A binder at this site on a bacterial SnoaL-like domain-containing protein faced a problem of mixed chemistry: how to cover nonpolar surface without stranding the charges beside it.

The target sequence was: MTDAQHIYEAWHTAAKNRDTAALIDLYHDDAEFESPLVPVIMARASGVLRGRAEIEAFLAEGTRRRPNELVRWYRDGRYLASGNLLVWEYPRQTPDGEQVDILELMELADGKIRQHRIYWGWFGTQMLVASALAKQA

The starting minibinder, 65 residues long, was: MKELTKEFKEMLKKHKIKVKDLPEKLLLGDMSEEAAKEIRYFRKKFKKEYGMKIINVVVEILRQQ

In silico complex, binder last:
């Protein structure tokens, strides 16, 4: 089993089970994490988290704030790996029945996640912009 | 469209959801299943009658305040 396959399977299992402890165990001590949701969930200007403590706080708060089970679309068994790079897509459905397309990229080192970047497609970006504008109104 | 929008706002109030908070709650899934079901009902109606997604309705409501 490659490091990419192990991280892919372990991450998805932990995420499906909402197991924040298992999720954070996959990250390197000085991992960097970037997501469009970081400012929303952590109420901060930057979308970048550094170190396991910040990442754990984000994962825990994100889990707490998402009590509603959403229909998730996983590209099961479909990931791309090249060297230490791991990439996959998963769309997910919003409560109003729309689809947010998401691509996740991980850079692995020493069998752990060293870098994790989350990219959104157009609809998710549109929702994020609308959320920011609604708060300024 | 005014009557449907009024019903939508009343539904949100029943679930204690402010219109300005709805985009974030939709992004996070931060609502009850009951609220989500009602929002999908209104999504169908706004889409069929006016060609609008819920997010478009929210932006329009906020513009008029």

The target's helices offered hydrophobic side chains such as V40, I41, M127 and L128, along with the basic R65 and K135, while a loop and the adjoining strand presented P95 and the acidic D96 and E98. All structures and binding outcomes described here came from computation, and none was measured. Each design was made from the best one so far, the incumbent, and compared with it.

The first design combined E24→D and L27→K in the binder's second helix with S32→N in the following loop. It was a far poorer predicted binder and could not be placed reliably on the target. E24 had formed salt bridges with target R65 and K135, L27 had rested against target W120, M127 and L128, and S32 had only grazed target N68. Putting a charge into that hydrophobic patch was a plausible cause, but the three replacements were not separated.

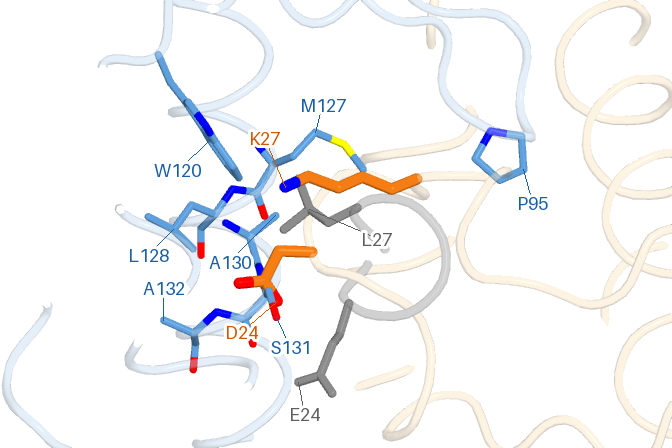
L27→K and E24→D laid onto the incumbent's pose near target W120, M127 and L128, with old side chains gray, new ones orange and target residues blue. Each close-up shows one of several predicted models, with close polar atoms joined by dashes; the text goes by what most predictions agree on, which may be fewer bonds.

K53→R, in the loop before the fourth helix, gave a poorer predicted binder. Lysine had lain against target E98 and paired with its charge. Arginine kept both interactions and also reached target F123, so the contacts did not explain the decline.

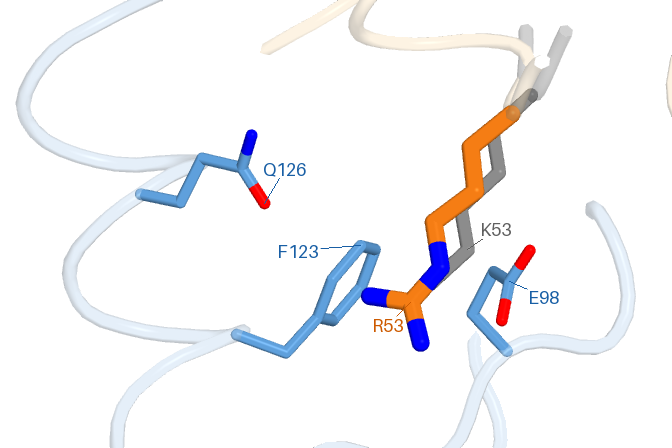
K53→R with target E98, F123 and Q126.

With E24→V in the second helix, the design was a poorer predicted binder. Valine still touched target V40 but could not form the salt bridges to target R65 and K135. Nearby, binder L27 traded target L128 for V100. The lost charge pairing probably mattered more than the nonpolar contact that survived.

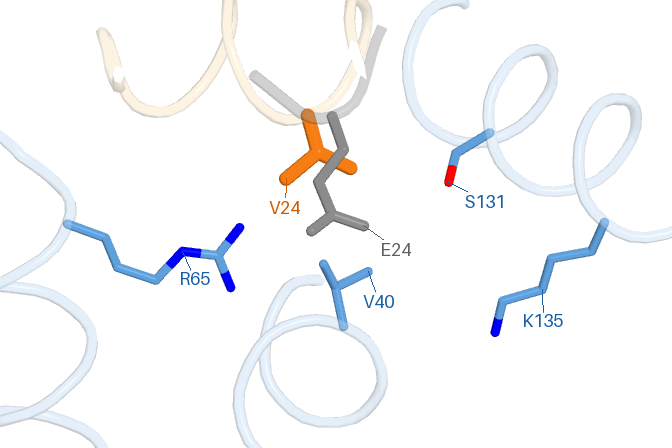
E24→V with target V40, R65 and K135.

The loop replacement M31→Y produced a much poorer predicted binder. Methionine had leaned on target P95, whereas the tyrosine variant had no dependable pose. A rigid aromatic ring may have fitted badly where a flexible chain could adapt.

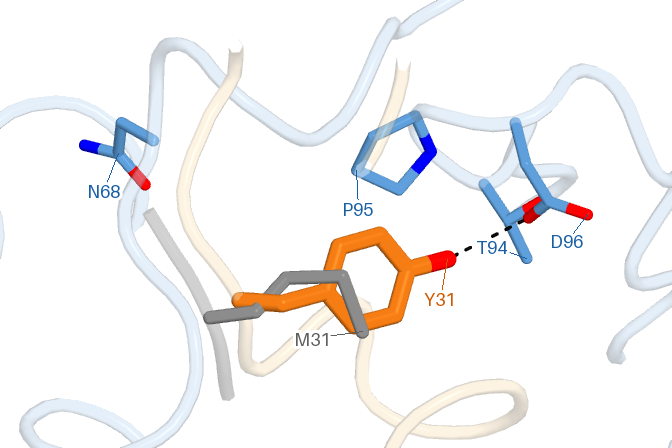
M31→Y with target N68, P95 and D96.

In the same loop, D30→Q left predicted binding about unchanged, and the incumbent stayed. Aspartate had only brushed target R65 and P67. Glutamine settled against R65 and hydrogen-bonded to its backbone, while binder L28 lost target L37. A new hydrogen bond need not bring a net gain, since its partners must give up bonds to water.

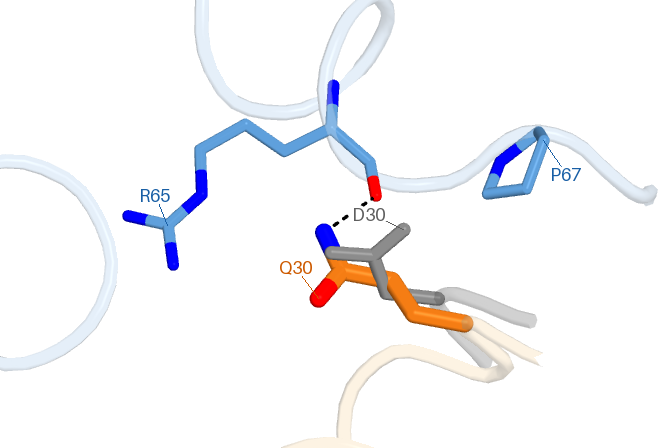
D30→Q with target R65 and P67.

E24→L, back in the second helix, made a poorer predicted binder. Leucine touched target V40 and S131 but, like valine, forfeited the salt bridges to target R65 and K135. Two hydrophobic side chains of different shapes had now fared alike, which suggested that glutamate's value lay in its charge.

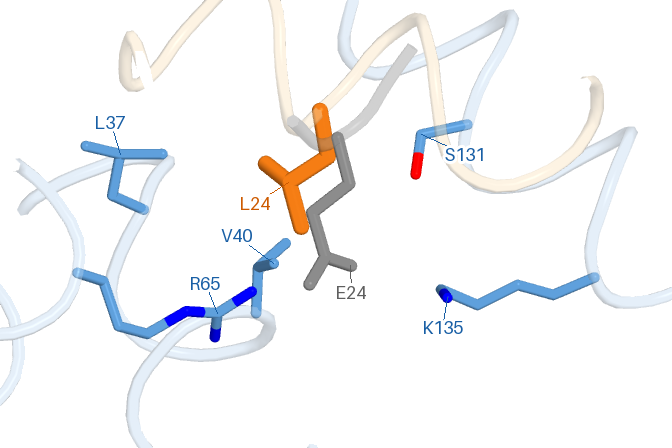
E24→L with target V40, R65, S131 and K135.

Another design joined P23→N in the second helix, M31→H in the loop and R40→H in the third helix. The result was a far poorer predicted binder with no trustworthy placement. P23 had touched target A130 and S131, M31 had covered target P95, and R40 had hydrogen-bonded to the backbone of that proline while lying against target D96. More polar residues at 23 and 31, or the shorter reach at 40, could each have contributed.

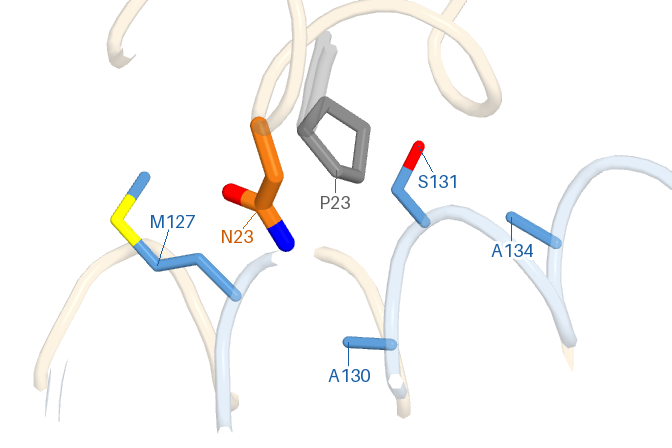
P23→N with target M127, A130 and S131.

P23→L on its own yielded a better predicted binder, which became the incumbent. Leucine retained proline's contacts with target A130 and S131 and extended to M127. Elsewhere, binder D21 gained a salt bridge to target K135, and binder E24 and L27 gained backbone hydrogen bonds to target S131 and R92, respectively. Leucine probably covered the nonpolar surface more fully, and removing proline's backbone constraint may have let the helix settle.

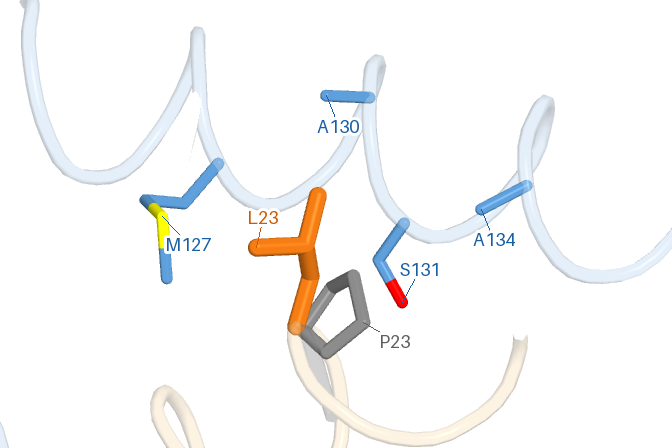
P23→L with target M127, A130 and S131.

At the same position, L23→M was a poorer predicted binder than the new incumbent. Methionine kept target M127 and S131 but lost A130, and the backbone hydrogen bond from binder E24 to target S131 disappeared. A new contact between binder K20 and target A134 did not compensate. Leucine's branched shape seemed to matter as well as its hydrophobicity.

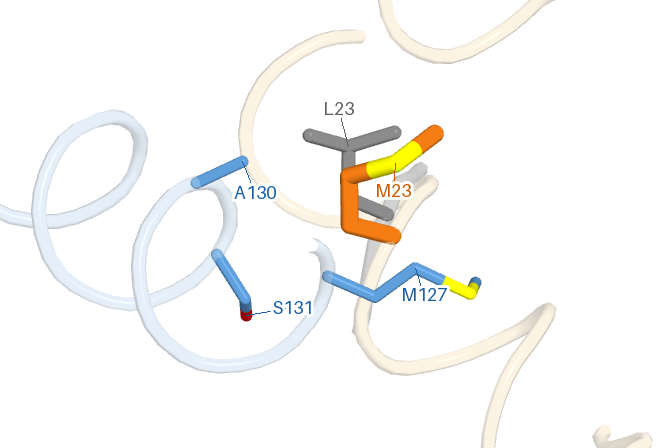
L23→M with target M127, A130 and S131.

A36→Y, in the third helix, led to a poorer predicted binder. Alanine had scarcely reached target P95, while tyrosine lay against target L70 and P95 and hydrogen-bonded to R72. However, binder L27 lost its backbone hydrogen bond to target R92, and binder R40 and R43 lost their packing against target D96 and G97. The large ring apparently won its own contacts by displacing others.

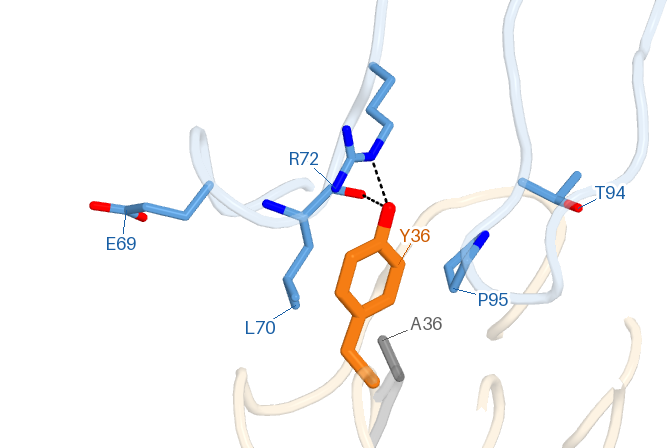
A36→Y with target L70, R72 and P95.

L28→I in the second helix came together with I55→R and N56→D in the fourth. This design was a better predicted binder, and all three replacements were carried forward. I28 kept target V40 and I41 and a backbone hydrogen bond to R66, while exchanging target L37 for R65. R55 lay along target Q126, M127 and A130 as isoleucine had, a reminder that arginine has a long nonpolar stem. Position 56 made no steady contact before or after, and binder K53 lost its hold on target E98. The contacts offered no clear reason for the gain, and no single replacement could be credited.

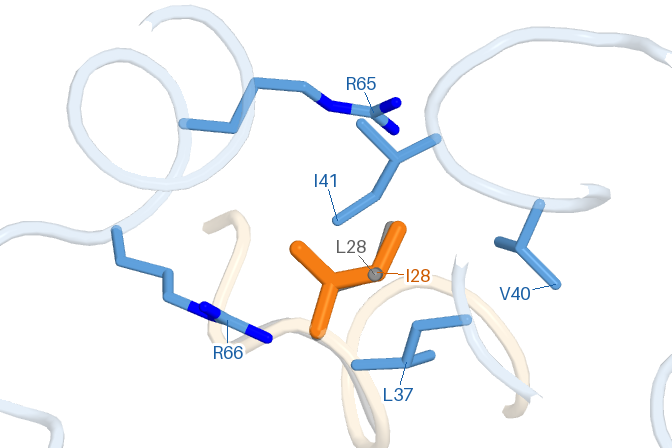
L28→I with target L37, V40, I41, R65 and R66.

A36→G, in the third helix, gave a better predicted binder and the next incumbent. By this stage alanine was resting on target L70 and P95, whereas glycine only skimmed P95 and D96. Binder R43 gained a salt bridge to target D96, and binder R55 a hydrogen bond to target Q126. Although glycine usually costs helix stability, this result and the tyrosine one suggested that less bulk here let other side chains engage.

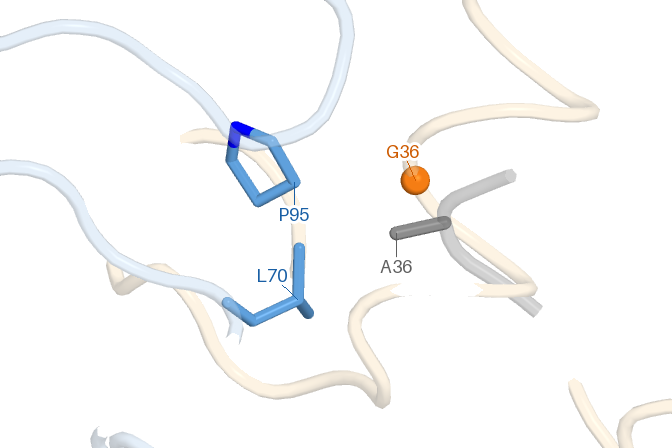
A36→G with target L70 and P95.

The design carrying D30→L in the loop was a far poorer predicted binder. In the incumbent, D30 had come to lie against target R65 and form a salt bridge with it, and with leucine no reliable complex emerged. Glutamine had been tolerated earlier, when that bridge was absent, so the position seemed to need polarity, though not necessarily a charge.

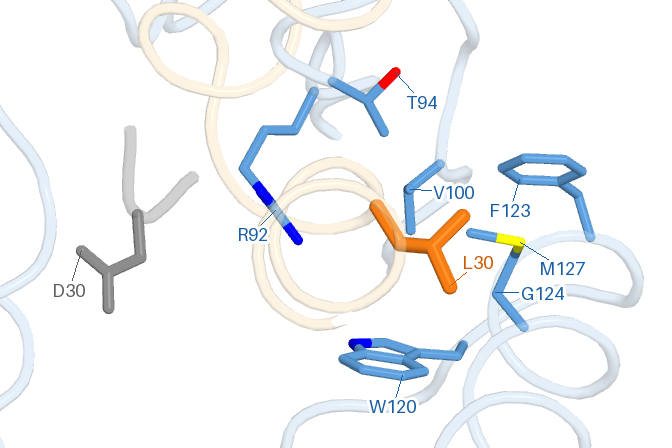
D30→L laid onto the incumbent's pose, with target R92, V100, W120 and F123 drawn.

M31→Y was then tried in the updated binder and again made a much poorer predicted binder. This time tyrosine could be seen keeping methionine's contact with target P95 and adding a hydrogen bond to target E69. Although some contacts formed elsewhere, binder I28 left target R65, and target D96 lost both the packing of binder R40 and the hydrogen bond from binder R43 to its backbone. The ring may have disturbed the grip on that target loop.

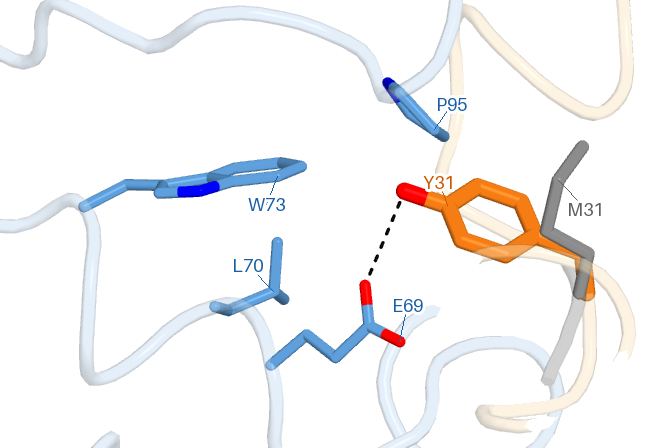
M31→Y with target E69, L70, W73 and P95.

L62→A, near the end of the fourth helix, produced a better predicted binder and was kept. Leucine had touched target A134 and A137, and alanine retained only A134, but binder V59 now met target A130 and L133. The smaller side chain probably allowed the two helices to lie closer together.

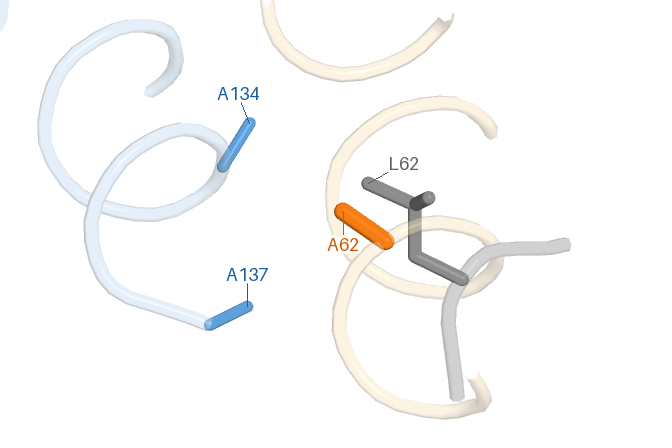
L62→A with target A134 and A137.

After I39→Q in the third helix, the design was a far poorer predicted binder, and its position on the target was uncertain. Isoleucine had pressed against target D96. A polar replacement might seem suited to an aspartate, but charged residues also offer carbon and backbone surfaces for packing. Isoleucine may have supplied that fit or supported the binder's own fold.

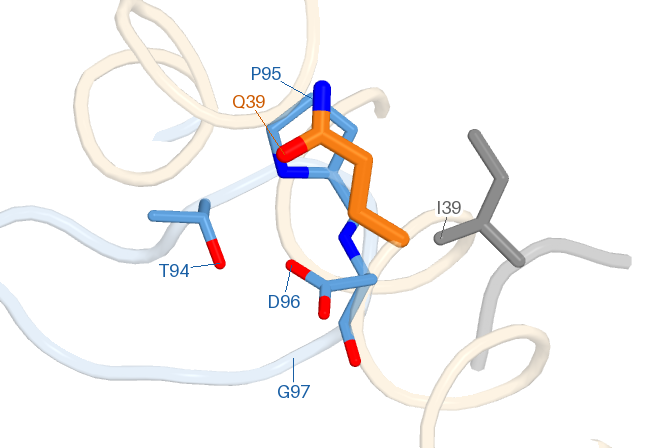
I39→Q laid onto the incumbent's pose near target P95, D96 and G97.

R55→P, in the fourth helix, resulted in a poorer predicted binder. Proline touched target F123, Q126 and M127, but gave up arginine's hydrogen bond to Q126 and its contact with A130. Binder R43 also lost its salt bridges to target D96 and E98, and binder V59 lost target L133. The short, rigid ring could donate no hydrogen bond and may have shifted how the helix sat.

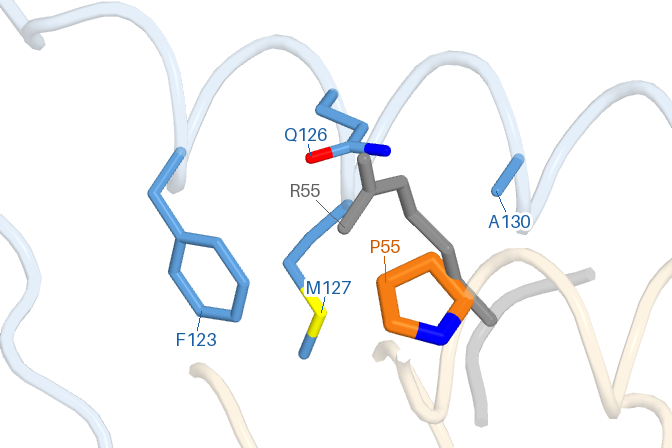
R55→P with target F123, Q126, M127 and A130.

The best design overall carried P23→L, L28→I, A36→G, I55→R, N56→D and L62→A. It was a far better predicted binder than the starting design, with a confidently modelled interface.

Its sequence was: MKELTKEFKEMLKKHKIKVKDLLEKLLIGDMSEEAGKEIRYFRKKFKKEYGMKIRDVVVEIARQQ

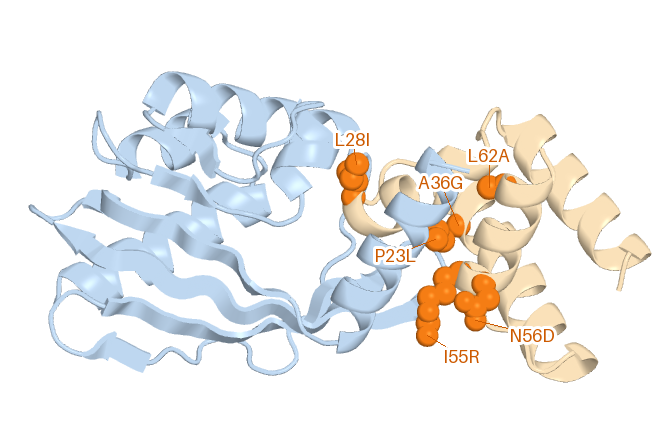
The whole final complex, with the target pale blue, the binder pale orange and the side chains that differ from the start as orange spheres.

Taken together, the predictions favored a binder with an aliphatic face on its second helix: L23 against target M127, A130 and S131, L26 against target P95, D96 and M127, L27 against target W120, M127 and L128, and I28 against target V40 and I41. Around that face they favored acidic side chains, with binder D21 and E24 meeting target K135 and binder D30 meeting target R65. The target's stretch from P95 to E98 was best served by the binder's flexible M31, nonpolar I39, and arginines at 40 and 43, the latter pairing with both acids. On the fourth helix, R55 and V59 followed the target helix from Q126 to L133, and small residues at binder positions 36 and 62 appeared to leave room for the surfaces to close.

The predictions disfavored hydrophobic replacements for the binder's acids at 24 and 30, tyrosine at 31 or 36, glutamine at 39 and proline at 55, and even the conservative changes to methionine at 23 and arginine at 53. They favored side chains that let the whole interface fit over those that added local contacts at their neighbors' expense.